# Tuning a minibinder against a cyclic nucleotide-binding domain

The target was a bacterial cyclic nucleotide-binding domain-containing protein, possibly just one domain of it.

Target sequence: MCQSRLSMLQNMPIFGGIREDILEFILKTAEMITISAGEYFFHEHDAGNSLFVLEQGRAAVTKLWKNREYVLTELHDGDCFGEMALIDLGPRTASVVALNVCTAIKLSCGTIFGIYKKDIEQFTMIQMNMGREVSRRLRKMDEQSFQARVEANEFPLRPL

Starting design: SPPIPYPVLQLLFNLFVISAKLGPDPDAPSYEERREIAENHLGSEDPYVRELAREHLRWLEENR

The predicted pose of the binder on its target:
């Protein structure tokens, strides 16, 4: 039971290379949350103090523009979010809203600091995993931007 | 123990900044713990680590 959940967590990108004893510490100290469909994990511009890992469900990353809410991307099982505020100390750059009932692991600054206290190499691995997740998300956004510009016939480097 | 790389120390100090702005959290580092970690890096052989430590100590003083 516990072993099966730990194996599933280890397969999530944010927990890549993270030992079972550290995952057990995370499960002991982190907040396990459930968010109903249509409810928000956080809103754009909120102060960010936590990283979230979506354990089950679907969520949308959204921004508000001229009083309309636009979906930038969807999050699924195993995705992390909310990490950018920890990396750059900025406010939340987007809202995250549950599309169905979601369960997530909320890692507070205290939990993440606790990993540092237990094992700095594991703390370093979490940071590296956060960076990889930011890179993956940037690539996805770049591809979406490319497709939108191609459809609008904008910015060709050379004439065909 | 191996030296702490600059980006790892930056994340750690970011966590301290965020923690200082939160309400009570028994798992958060104390002001003294945060100060001690920064002071322990003032003598680093890496000049970027030294400057990062100095910047964080200034921030801690301003946000006492």
């Amino acid at each position: 039971m516990c072993q099966s959940r730990l194996s599933m967590l280890q397969n999530m990108p944010i927990f890549g290379g993270i030992r079972e004893d550290i995952l057990e510490f995370i499960l002991k100290t982190a907040e396990m949350i459930t968010i109903s469909a249509g409810e928000y994990f956080f809103h754009e511009h909120d102060a960010g103090n936590s990283l979230f890992v979506l354990e089950q469900g679907r969520a949308a990353v959204t921004k508000l523009w001229k009083n309309r809410e636009y979906v930038l991307t969807e999050l699924h099982d195993g995705d992390c979010f909310g990490e950018m505020a920890l990396i750059d100390l900025g406010p939340r750059t987007a809202s995250v809203v549950a599309l169905n009932v979601c369960t997530a692991i909320k890692l507070s600054c205290g939990t993440i600091f606790g990993i540092y206290k237990k094992d700095i190499e594991q703390f370093t691995m979490i940071q590296m995993n956060m960076g990889r997740e930011v890179s993956r998300r940037l690539r996805k956004m770049d591809e979406q931007s490319f497709q939108a510009r191609v459809e609008a016939n904008e910015f060709p480097l050379r004439p065909l | 123990s191996p030296p702490i790389p600059y980006p790892v120390l930056q994340l750690l100090f970011n966590l301290f900044v965020i923690s200082a702005k939160l309400g009570p959290d028994p798992d958060a580092p104390s002001y003294e713990e945060r100060r001690e970690i920064a002071e322990n890096h003032l003598g680093s052989e890496d000049p970027y680590v030294r400057e990062l430590a100095r910047e964080h100590l200034r921030w801690l003083e301003e946000n006492r």

The 64-residue binder laid its first helix across a largely hydrophobic patch. Binder residues V8, L11, L12, L15 and I18 covered a surface that included target L86, C109, I112, F113, Y116 and F123, while binder N14 hydrogen-bonded to the backbone of target L86 and I87. The following loop and second helix added contacts around target N49, F113 and Y116.

All structures and binding outcomes here were computed, and none was measured in a lab. Each candidate carried a single mutation in the binder and was compared with the baseline, the best design up to that point.

1. With S19P in place, the binder was predicted to underperform the baseline. S19, in the first helix, had only grazed target C109, and the proline variant could not be placed reliably on the target. Proline lacks the backbone NH that a helix needs, so it may have disturbed the main binding element.

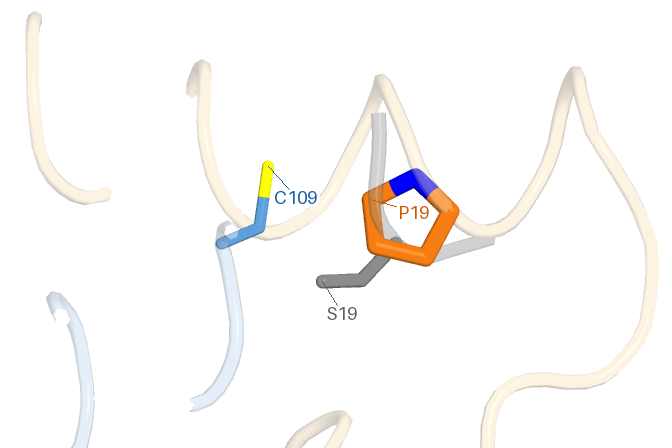
S19P near target C109, with the old side chain gray, the new one orange and target residues blue. Throughout, dashed lines are the polar contacts of just the one model drawn; a bond that most other predictions lack is treated as absent in the text.

2. Against the baseline, V8F likely tied on binding. Early in the first helix, valine had rested on target F123 and T124. Phenylalanine kept T124, left F123, reached M128 and Q127, and made a backbone hydrogen bond to the latter. Binder I37 gained target F113 while binder L11 lost target M130, so the larger ring seemed to trade contacts evenly.

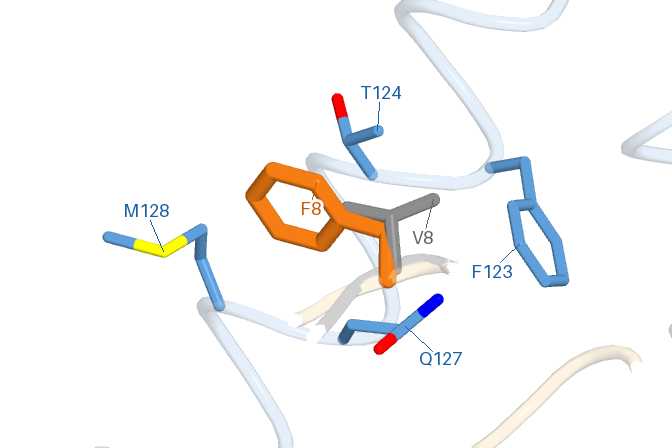
V8F with target F123, T124, Q127 and M128.

3. Next to the baseline, the D27G variant was predicted to bind far better. This loop position only brushed target G110 and F113, before and after. However, nearby binder D25 gained hydrogen bonds to target S108 and the G110 backbone, and binder I37 settled against target F113. Glycine's flexibility probably let the loop fit more closely. D27G joined the baseline.

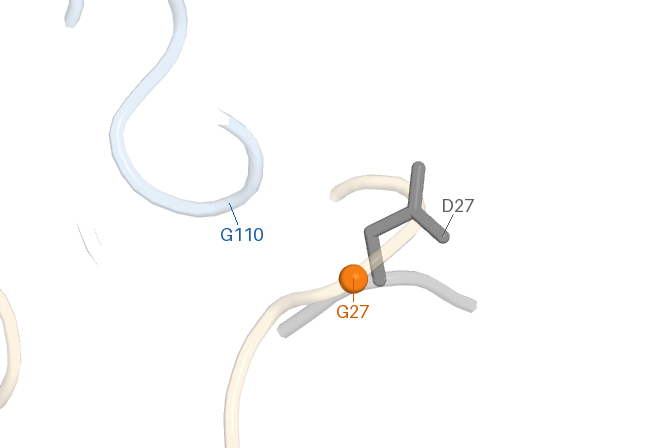
D27G beside target G110.

4. With E33Q in place, the binder matched the baseline in predicted binding. E33, in the second helix, had lain against target F113 and formed a salt bridge with target K117. Neutral glutamine lost the bridge and hardly met the ring, suggesting that neither interaction contributed much.

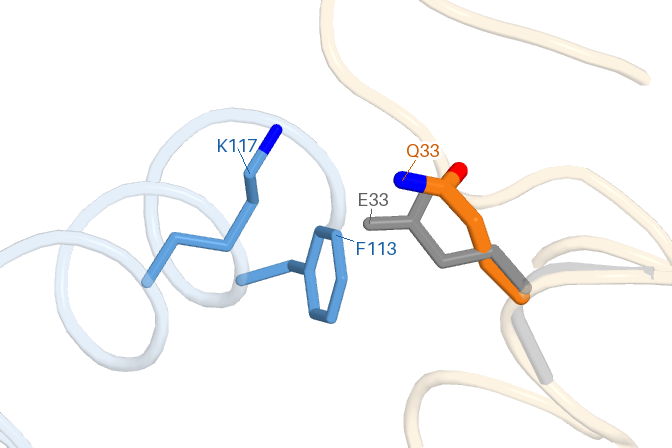
E33Q with target F113 and K117.

5. E33K likely tied with the baseline on binding. Lysine reversed the charge, gave up target F113 and K117, and found no lasting partner. Salt bridges exposed to water often add little, which could explain why this position accepted negative, neutral and positive side chains.

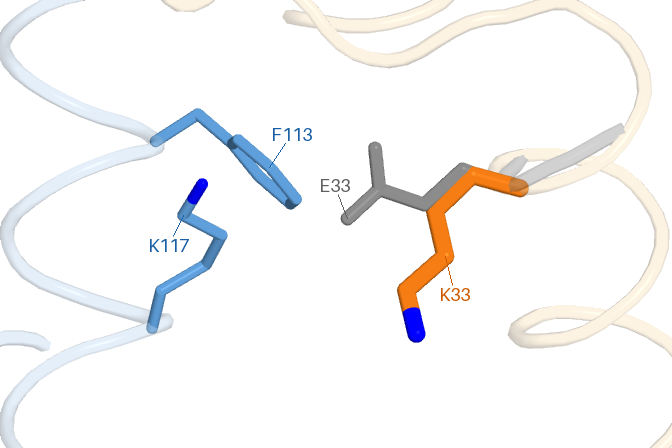
E33K with target F113 and K117.

6. The G27R variant was expected to bind far worse than the baseline. Where glycine had made only glancing contact, arginine hydrogen-bonded to target T111 and the backbone of target T29. But binder D25 lost its bonds to target S108 and G110, and binder E33 left target F113. The new bonds apparently could not make up for a less well seated loop.

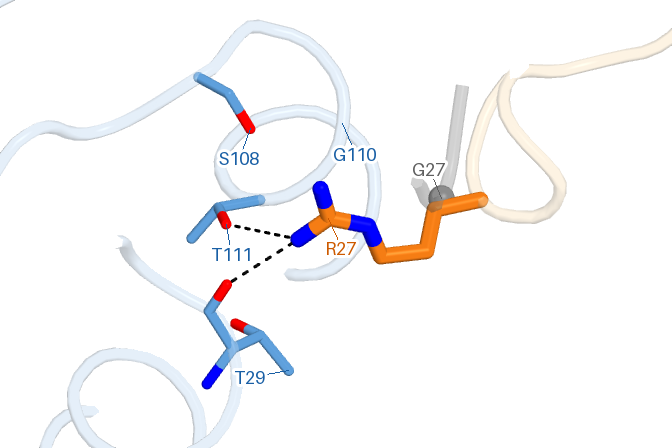
G27R with target T29, S108, G110 and T111.

7. With G27S in place, the binder fell short of the baseline in the prediction. Serine skimmed target G110 and F113 just as glycine had, yet binder D25 lost its hydrogen bonds and binder I37 lost target F113. Aspartate, arginine and serine all trailed glycine here, suggesting that the loop needed either glycine's backbone freedom or the room left by having no side chain.

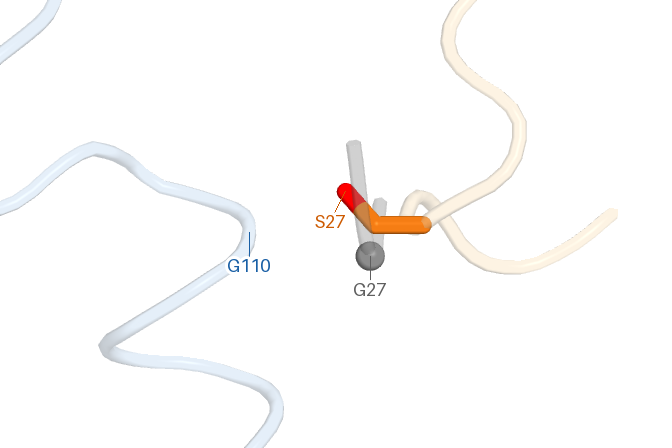
G27S beside target G110.

8. Against the baseline, D25E likely came out even on binding. The longer acid kept this loop residue's hydrogen bond to the target G110 backbone but dropped the one to target S108. The S108 bond therefore looked dispensable, at least while the backbone contact remained.

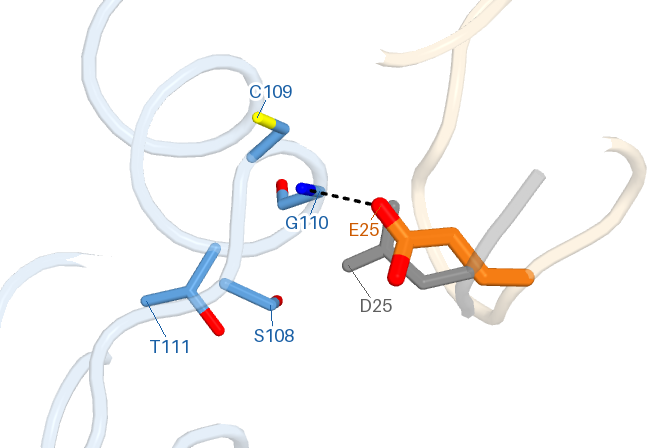
D25E with target S108, C109, G110 and T111.

9. Next to the baseline, the I37L variant was modelled as a far weaker binder. Isoleucine in the second helix had pressed against target F113, whereas leucine merely grazed target Y116. Binder E33 also lost F113 and binder L11 lost target M130, although binder I4 and P7 gained contacts with target Y116 and Q127, respectively. These side chains are the same size, so the position of the branch probably mattered.

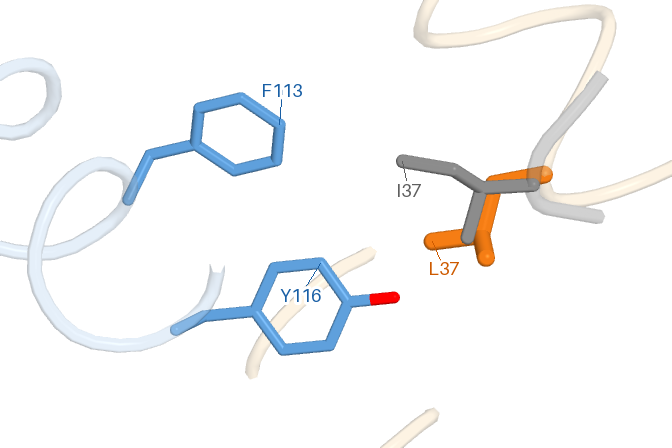
I37L with target F113 and Y116.

10. With P7G in place, the binder was predicted to outperform the baseline. Proline and glycine alike made only faint contact with target Q127, but neighbouring binder V8 now packed against it. Removing the rigid ring may have let the start of the first helix settle, though this small change only partly explained the gain. P7G was carried forward.

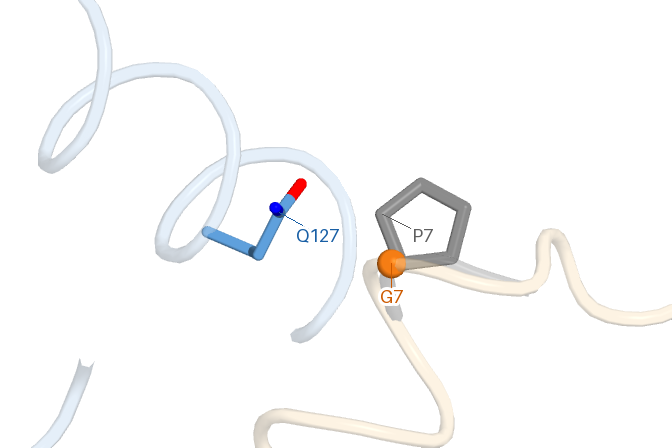
P7G beside target Q127.

11. Against the baseline, L15Q likely lost on binding. Leucine had sat in the middle of the first helix against target C109, I112 and F123. Glutamine kept C109 and hydrogen-bonded to target Q127, but left I112 and F123. Binder L11 also lost target L86, F123 and M130, with only scattered gains elsewhere. A polar amide seemed ill suited to this hydrophobic centre.

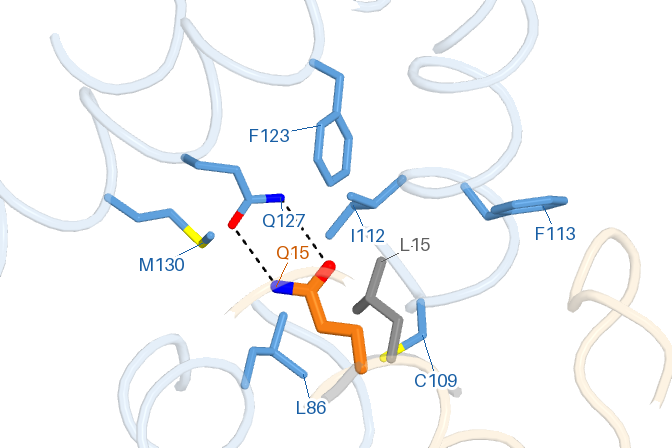
L15Q with target L86, C109, I112, F113, F123, Q127 and M130.

12. The L11A variant was predicted to bind worse than the baseline. One helical turn before L15, leucine had spanned target L86, F123, Q127 and M130. Alanine retained only F123 and Q127, while binder V8 lost Q127 and binder L22 lost target A47. The lone methyl group probably left the hydrophobic patch underfilled.

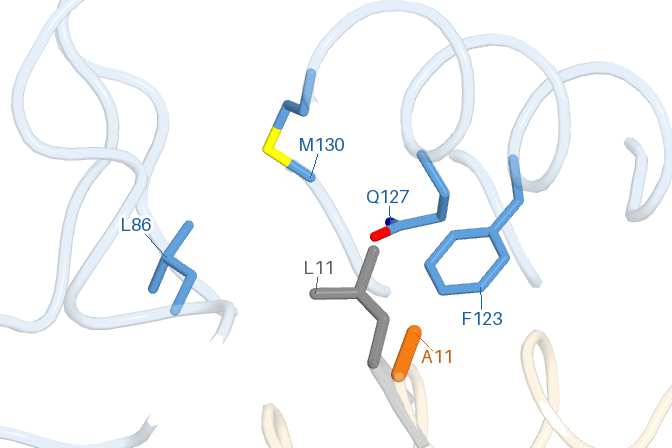
L11A with target L86, F123, Q127 and M130.

13. With L15F in place, the binder fell far below the baseline in predicted binding. Phenylalanine kept target C109, I112 and F123 and added F113. Binder I18 and S19 gained contacts too, but binder V8 left target F123, T124 and Q127 for I120. The ring seemed to shift the helix. Taken with L15Q, this suggested that the site favored both leucine's hydrophobicity and its size.

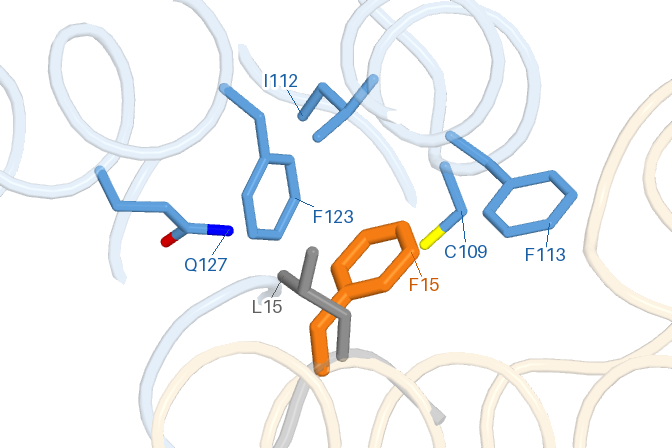
L15F with target C109, I112, F113, F123 and Q127, the old binder overlaid on the new pose.

14. Against the baseline, F16Y likely lost heavily on binding. Phenylalanine in the first helix had leaned on target F113, but tyrosine held no stable contact. Binder E33 lost F113 as well, and binder V8 lost target Q127. The added hydroxyl may have been too bulky or too polar for the packing around F113.

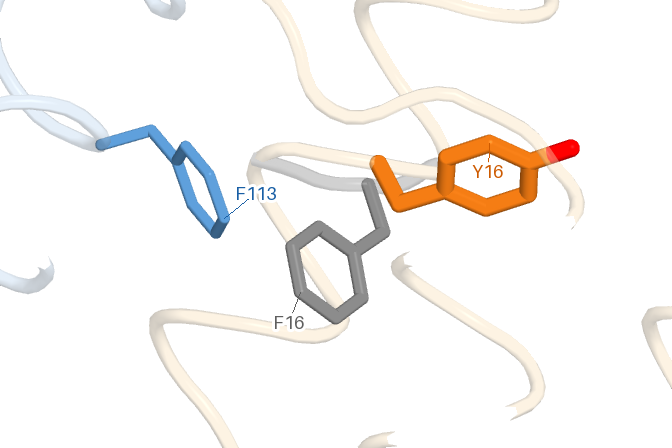
F16Y beside target F113.

15. Next to the baseline, the L22Q variant was expected to bind better. Leucine, in the loop after the first helix, had rested on target A47 and N49. Glutamine exchanged that packing for a hydrogen bond to N49, and an amide plausibly suited this polar edge of the site. L22Q became part of the baseline.

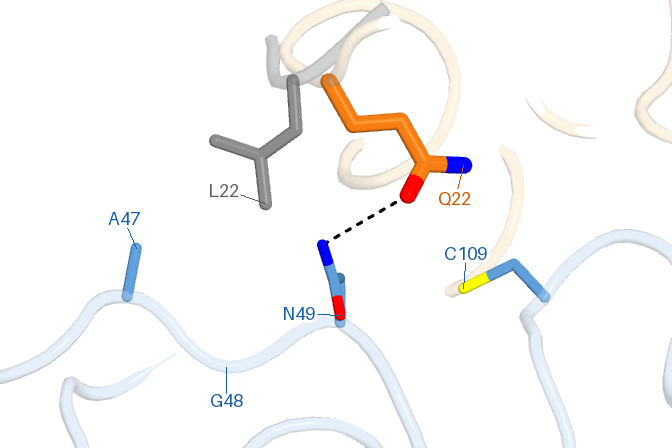
L22Q with target A47, G48, N49 and C109.

16. With S19P in place, now alongside D27G, P7G and L22Q, the binder was predicted to trail the baseline by a wide margin. The light touch at position 19 moved from target C109 to N49. Binder Q22 lost its bond to N49 and binder L11 lost target M130, although binder G7 gained a backbone bond to target Q127. As before, helix distortion was a plausible cause.

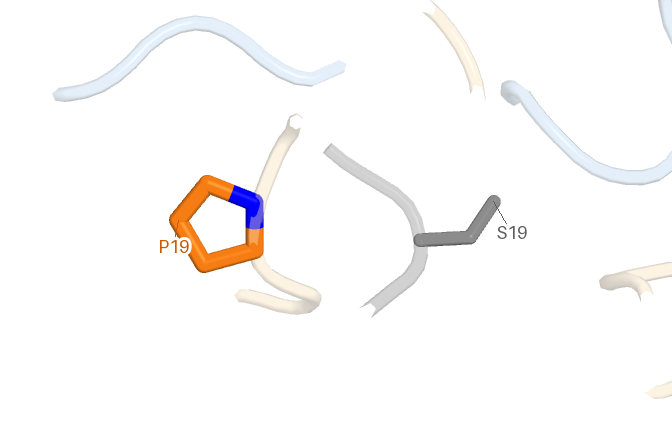
S19P, with the old binder overlaid on the new pose.

17. Against the baseline, H56M likely tied on binding. Neither side chain at this third-helix position kept contact with the target. Binder L15 gained target F113 and binder I37 gained target Y116, while binder L11 lost target L86 and binder E33 lost F113. These indirect shifts had no obvious cause and appeared to balance out.

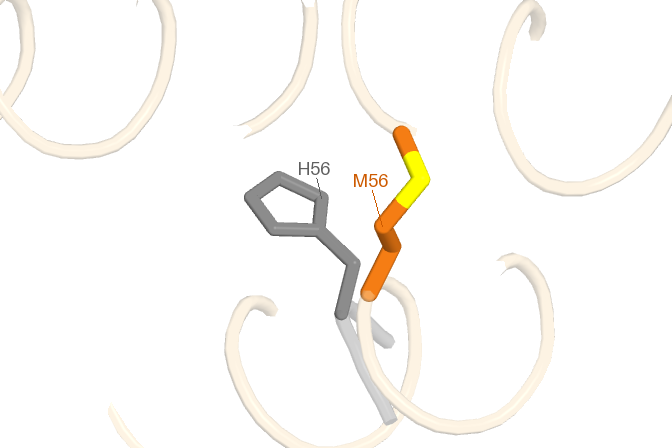
H56M in the binder.

18. The N40D variant was predicted to bind about as well as the baseline. Neither asparagine nor aspartate at this second-helix position engaged the target consistently, so the added negative charge presumably had little to act on.

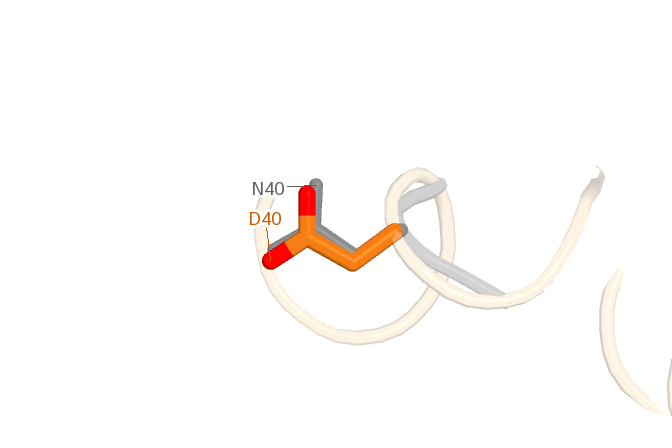
N40D in the binder.

The best design overall combined P7G, L22Q and D27G. It was predicted to bind far better than the starting design, with a confidently modelled interface.

Final design: SPPIPYGVLQLLFNLFVISAKQGPDPGAPSYEERREIAENHLGSEDPYVRELAREHLRWLEENR

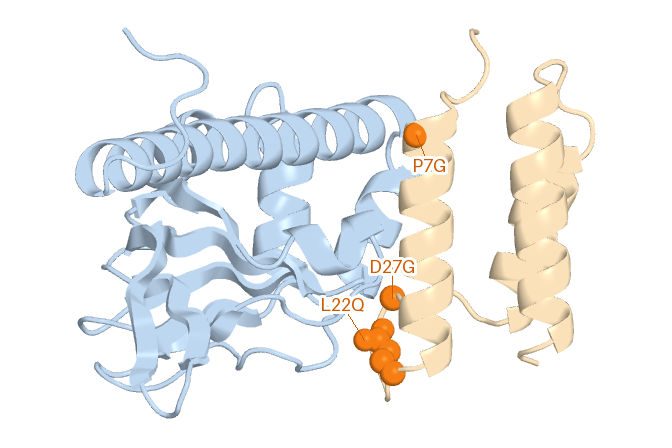
The final complex, with the target pale blue, the binder pale orange and the side chains that differ from the start as orange spheres.

For this target, the predictions favor a continuous helix with a closely fitted hydrophobic face. Binder L11 and L15 sat at its centre, covering target L86, C109, I112, F123 and M130, and leucine beat each alternative tried there. Around target F113, the preferred binder residues were phenylalanine at 16 and isoleucine at 37. Binder L12, V17 and I18 extended the packing and N14 bonded to the target backbone, though none of these was varied.

At the edges, the predictions favor glycine at binder positions 7 and 27, glutamine at 22 to pair with target N49, and either acid at 25 to meet the target G110 backbone. Binder positions 8, 33, 40 and 56 tolerated the changes tried. The models argue against proline at 19, a side chain at 27, shrinking L11, and polar or bulkier residues at 15. They also caution against assuming that a conservative swap near target F113 is harmless, since F16Y and I37L each carried a large predicted cost.